Client: The target is UPF0235 protein ENS08_13500 from Chloroflexota: MAKKEHRFVGGEGGAALAVRITPRARANEIVEVMDNGVVRIRLTASEKGDLNRALIEFLADVLGAPVDRLDIVAGETGREKLVSILDVDAAVVQQRLLNRMSG

The starting nanobody, numbered sequentially like the target: QVQLVETGGGLVQAGGSLRLSCAASGRTSSTFSYAWFRQAPGTEREFVALIIWMDVTYYADSVKGRFVISRDNDKNMAYLQMNSLKSEDTAIYYCGANRGIAVSLSRRPSGYDYWGQGTQVTVSS

Co-folded model of the target and the binder:
């Protein structure tokens, strides 16, 4: 039988990350954490391309997570976006982002 | 280093409304997230609502359409407007909070670092 508590408690955990995107960059990279906590990210994709998909794919790679666990939950048409990541601890997300920033 | 204090609890008739407040003090920030949890006697603390950056909100299925979470970052306040109250909403309501680069979306109490002492809500028939 399905694990009732696992479905309602463990499997619905996650983290959210506020980002600001600079498109048309030379490489995909995490640049800095701004004073207000927003993470500045450069992407090679253009505004005319699928910037949201490029962001999701980049973050999935950084976090080691499948793309279907990530979603843009606010700012879909803007440069500031809120990304949710299912089934991951916020501390793990922070550590992975900080590790990537040095590269 | 962050203190949370809940207010606004009380006794209310079924079908009535009540507004809870959560005052945050100490080292707060604009990317701070707030959650409301509740606990009835003999139960575990259960998730009610969460508000994060850009005023994105999440609700437990049992309160969707009846409860509204909001916040005022200038005042370091979060609010829970509770409408169409039912006897099963009777509980101690707790404000929880997180800070950090990535904020928790957890529906578990263990995902939150800061807690208030709670405020009692009692809904009578």
């Amino acid at each position: 039988m399905a694990k009732k508590e696992h479905r309602f408690v463990g499997g619905e955990g996650g983290a959210a990350l506020a980002v600001r995107i600079t498109p048309r960059a030379r490489a995909n990279e995490i640049v800095e954490v701004m004073d207000n906590g927003v993470v500045r990210i450069r992407l090679t994709a253009s505004e005319k391309g699928d910037l949201n998909r490029a962001l999701i794919e980049f973050l999935a790679d950084v976090l080691g997570a499948p793309v279907d666990r990530l979603d843009i939950v606010a700012g879909e048409t803007g440069r500031e976006k809120l990304v949710s990541i299912l089934d991951v601890d916020a501390a793990v997300v922070q550590q992975r982002l900080l590790n990537r920033m040095s590269g | 280093q962050v203190q949370l204090v809940e207010t606004g609890g009380g006794l209310v008739q079924a079908g009535g409304s009540l507004r809870l407040s959560c005052a945050a003090s100490g080292r707060t920030s604009s990317t701070f997230s707030y959650a409301w949890f509740r606990q009835a006697p003999g139960t575990e603390r259960e998730f009610v609502a969460l508000i994060i950056w850009m005023d994105v909100t999440y609700y437990a299925d049992s309160v969707k359409g009846r409860f509204v979470i909001s916040r005022d970052n200038d005042k370091n306040m979060a609010y829970l407007q509770m409408n169409s109250l039912k006897s099963e909403d009777t509980a101690i309501y707790y404000c929880g909070a997180n800070r950090g680069i990535a904020v928790s979306l957890s529906r578990r109490p263990s995902g939150y670092d800061y807690w208030g002492q709670g405020t009692q809500v009692t809904v009578s028939s």

Consultant: Every structure and binding outcome here is a prediction from modeling, not a measurement.

Client: What does L105W do in the nanobody's CDR3?

Consultant: Computed binding goes down. The leucine rests against target G14, A15, A16 and S84, with a backbone hydrogen bond to G14. Tryptophan yields no reliable complex, perhaps because its rings are too bulky here.

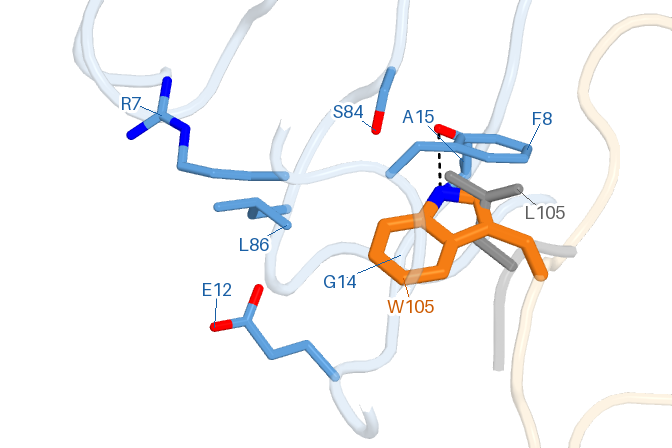
L105W near target F8, G14, A15 and S84, with the old side chain gray, the new one orange and target residues blue. These views use one predicted model apiece and draw its polar contacts as dashes; the text follows the consensus of the predictions, so the two can differ.

Client: What about G100R, in the same loop?

Consultant: It is a poorer predicted binder. The glycine only grazes target Q94, and with arginine the model cannot place the nanobody confidently. The loop may need glycine's small size or flexibility.

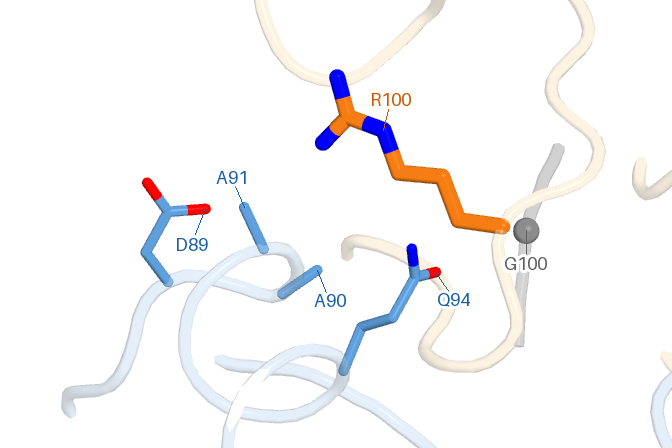
G100R beside target D89, A90, A91 and Q94.

Client: And R108Y, further along CDR3?

Consultant: Computed binding holds about level. The arginine has no consistent partner; tyrosine meets target G11, while binder T31 loses touch with target G37. The parent sequence is still the starting one.

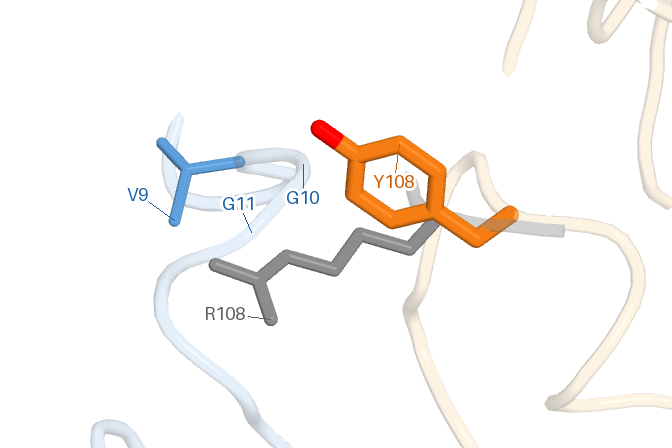
R108Y near target V9, G10 and G11.

Client: How does L105E fare?

Consultant: Computed binding falls. Leucine's contacts give way to an uncertain placement. A charged carboxylate is probably costly to bury against the target's glycine and alanines.

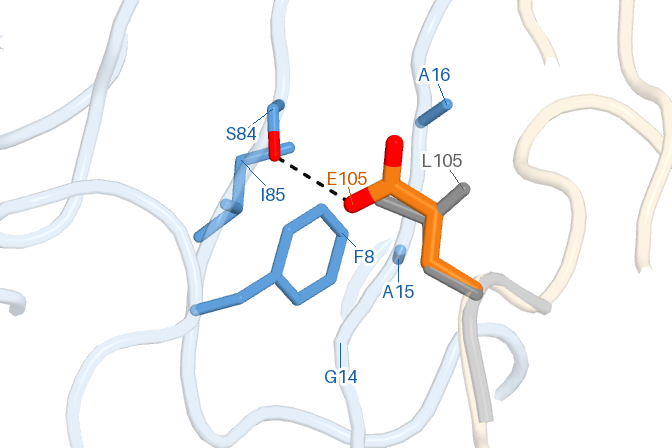
L105E with target G14, A15, A16 and S84.

Client: And L105G?

Consultant: That is a far poorer predicted binder, again without a trustworthy complex. Glycine could still make the backbone bond to target G14, but has nothing to cover A15 and A16. Together, these mutations suggest a need for a medium-sized hydrophobic side chain.

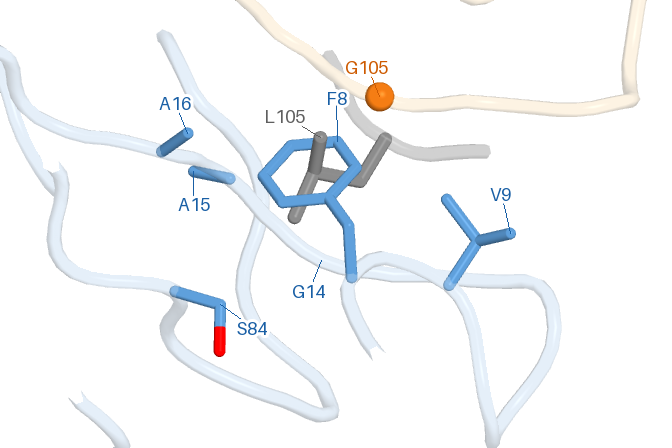
L105G with target G14, A15, A16 and S84.

Client: What happens with T31S in CDR1?

Consultant: Computed binding goes up, and this becomes the parent sequence. Threonine lies against target G37, whereas serine just brushes N36 and G37. Lighter contact doesn't explain the gain, though shedding a methyl group may ease the fit against this turn.

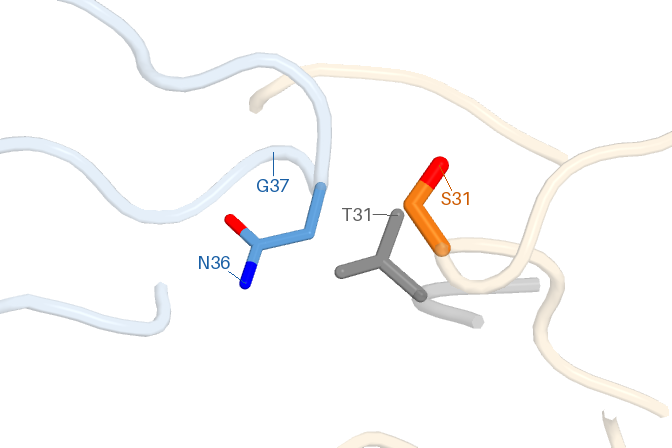
T31S beside target N36 and G37.

Client: Does S104P in CDR3 change anything?

Consultant: Computed binding is essentially unchanged, so serine stays. It skims target G14 and A90, while proline sits against A90. Binder F47 also reaches target F8, and binder W53 reaches N36 and G37, without net benefit.

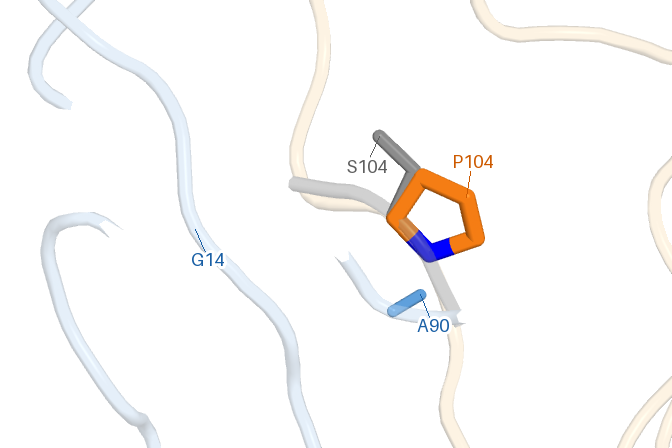
S104P near target G14 and A90.

Client: What does the step to A102L give?

Consultant: A much poorer predicted binder. This CDR3 alanine nestles against A90 and V93 on a target helix, and leucine leaves no dependable binding arrangement. There is probably room for little more than a methyl group.

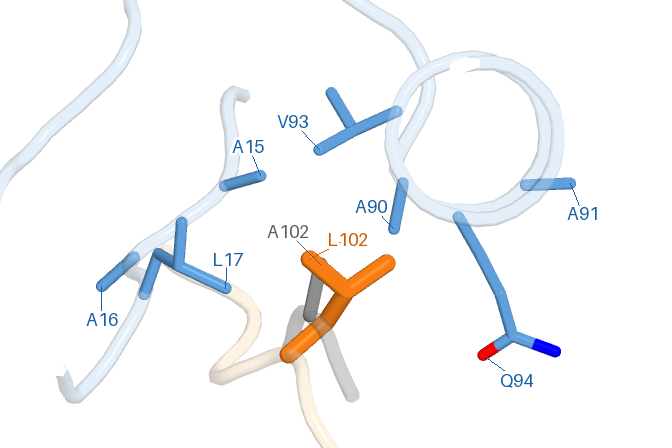
A102L among target A16, L17, A90, V93 and Q94.

Client: How about W53P in CDR2?

Consultant: It is a better predicted binder and joins T31S in the parent sequence. Tryptophan covers target L17, A18 and L82; proline only grazes the latter two, but binder M54 now meets L82. Removing bulk or stiffening the loop may help CDR2 settle on the strand surface.

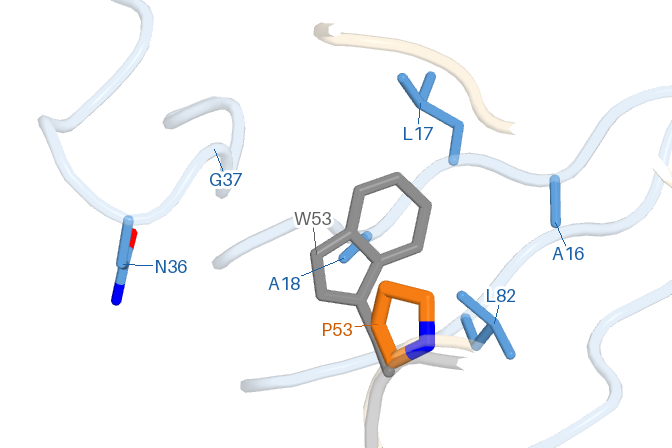
W53P facing target L17, A18 and L82.

Client: What comes of R107Y in CDR3?

Consultant: Computed binding drops. Arginine lies along target F8 and G10, while tyrosine retains only F8. A rigid ring may follow this target loop less well than a long, flexible chain.

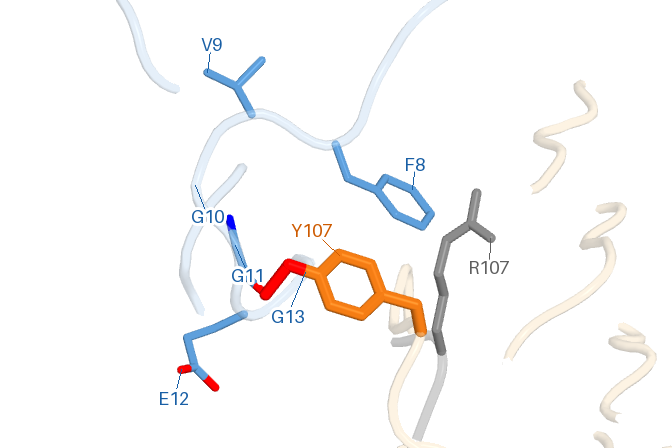
R107Y along the target loop from F8 to G13.

Client: And S29L in CDR1?

Consultant: Computed binding hardly moves, and the mutation is not kept. Serine is at the fringe of target D35, and leucine finds no lasting partner for its hydrophobic surface. Binder P53 does close up on target L82, to no evident advantage.

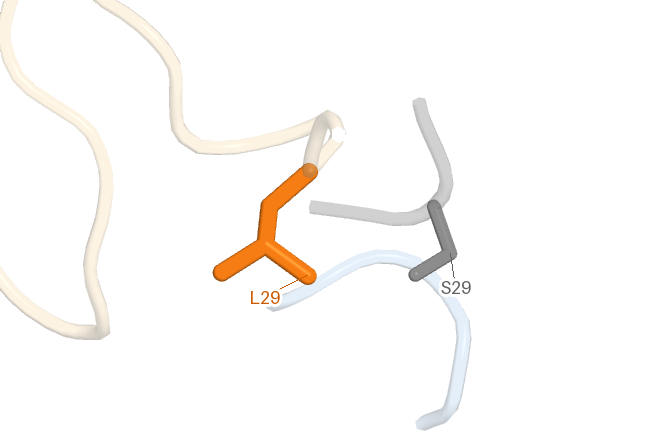
S29L, with the old binder overlaid on the new pose and no target residue near enough to draw.

Client: Where does V56W in CDR2 lead?

Consultant: Computed binding goes down sharply. Valine touches target L82; tryptophan keeps that and adds H6, V73 and A74, while binder R108 gains a salt bridge to target E12. These contacts don't account for the loss, though accommodating the large ring might strain the fit.

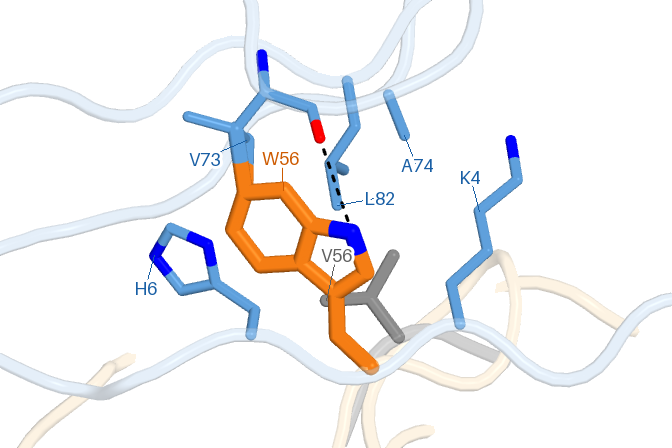
V56W among target H6, V73, A74 and L82.

Client: What is the outcome for G100L?

Consultant: A poorer predicted binder. Where glycine skims target Q94, leucine presses on A90 and Q94, and binder S31 and P53 gain contact with target G37 and L82, respectively. Since arginine also sets the design back, I infer that CDR3 needs glycine's compactness or backbone freedom.

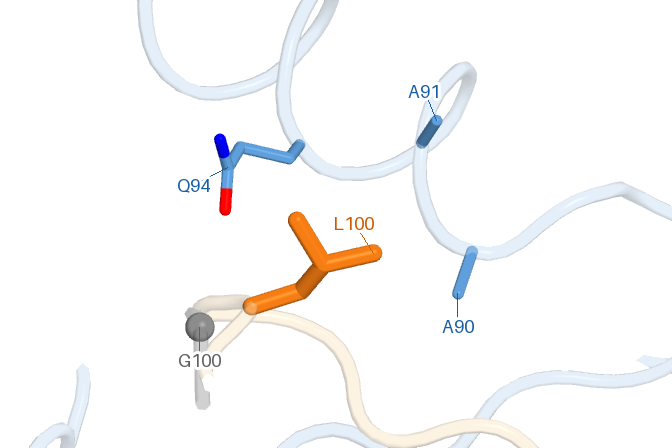
G100L beside target A90, A91 and Q94.

Client: And its neighbor, with I101F?

Consultant: Computed binding goes up greatly, and the mutation enters the parent sequence. Isoleucine contacts target V33, Q94 and L98, and its backbone hydrogen-bonds to Q94. Phenylalanine preserves all that and extends to L17, G37, V39 and L97, apparently filling a hydrophobic pocket between helix and strands. Binder S29 and S31 also gain hydrogen bonds to the backbone of target N36, which may contribute, while binder M54 leaves target L82.

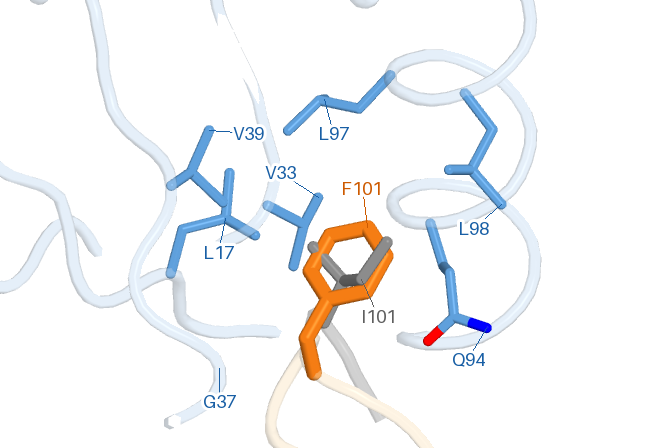
I101F among target L17, V33, V39, Q94, L97 and L98.

Client: What if that position grows, with F101W?

Consultant: Computed binding stays about the same, so phenylalanine remains. Tryptophan touches the same pocket residues and keeps the bond to target Q94. Binder L105 picks up target S84, while binder A102 loses target V93. The pocket seems to accept either aromatic.

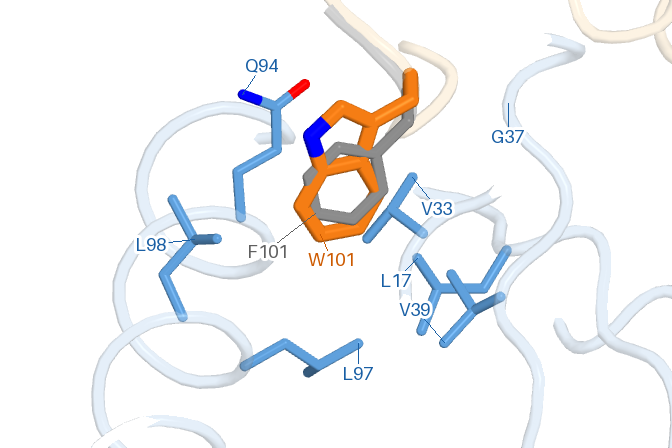
F101W among target L17, V33, V39, Q94, L97 and L98.

Client: How does R107W compare with the parent sequence?

Consultant: It makes a poorer predicted binder. Arginine here contacts target F8 and G10 and hydrogen-bonds to the V9 backbone. Tryptophan keeps F8, trades G10 for E12 and bonds to the G11 backbone instead; binder L105 also gains target S84. Both aromatics tried lose G10, suggesting that arginine's shape and polar tip suit this loop better.

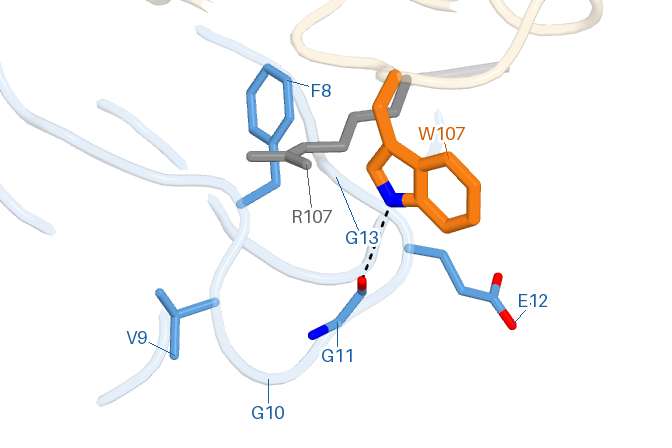
R107W along the target loop from F8 to G13.

Client: And the step to S106P in CDR3?

Consultant: Computed binding falls steeply. Serine lightly touches target G13 and G14, whereas proline has no stable contact. Binder S31 gains contact with target N36 and binder M54 with target E80, but binder S29 and S30 lose their hydrogen bonds to the N36 backbone. Proline may distort CDR3 and shift the whole nanobody.

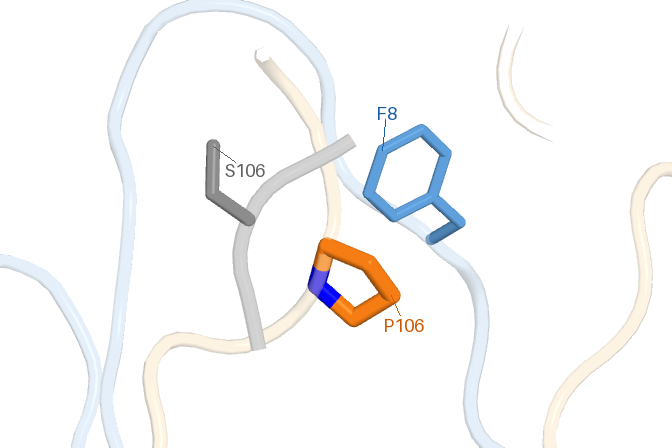
S106P near target F8, with the old binder overlaid on the new pose.

Client: Which design comes out best overall?

Consultant: T31S+W53P+I101F is a far better predicted binder than the start, with a confidently modeled interface. Its sequence is: QVQLVETGGGLVQAGGSLRLSCAASGRTSSSFSYAWFRQAPGTEREFVALIIPMDVTYYADSVKGRFVISRDNDKNMAYLQMNSLKSEDTAIYYCGANRGFAVSLSRRPSGYDYWGQGTQVTVSS

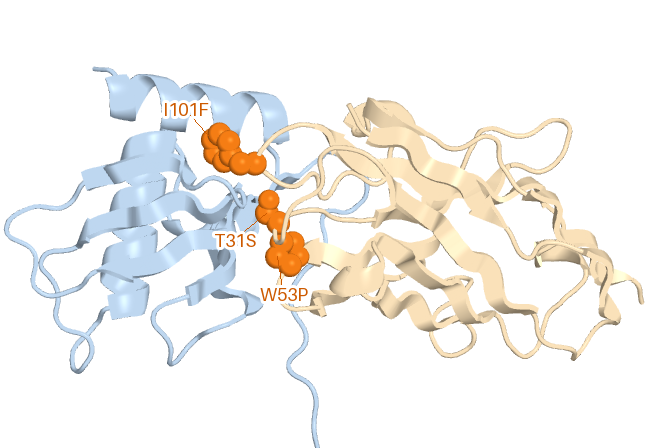
The whole final complex, with the target pale blue, the binder pale orange and side chains that differ from the start as orange spheres.

Client: So what does this target want from a binder?

Consultant: The predictions favor a CDR3 with an aromatic at 101, filling the pocket lined by target L17, V33, V39, L97 and L98. Around it, they favor binder G100, a small A102 against the helix and a medium hydrophobic L105. Binder V103 and L105 pair through their backbones with target A16 and G14, and binder R107 holds the loop from target F8 to G10.

In CDR1, they favor serine at 31, which joins binder S29 and S30 in bonding to the backbone of target N36. In CDR2, modest nonpolar side chains, I52, P53 and V56, cover target L82. At the edge, binder Y58 meets target F8, and framework K64 forms a salt bridge with target E5, though neither is tested by mutation.

The predictions argue against extra bulk at binder positions 56, 100, 102 and 105, glutamate or glycine at 105, proline at 106 and aromatics at 107. Added contact alone is a poor guide: the one enlargement that raises computed binding reaches into a hydrophobic pocket.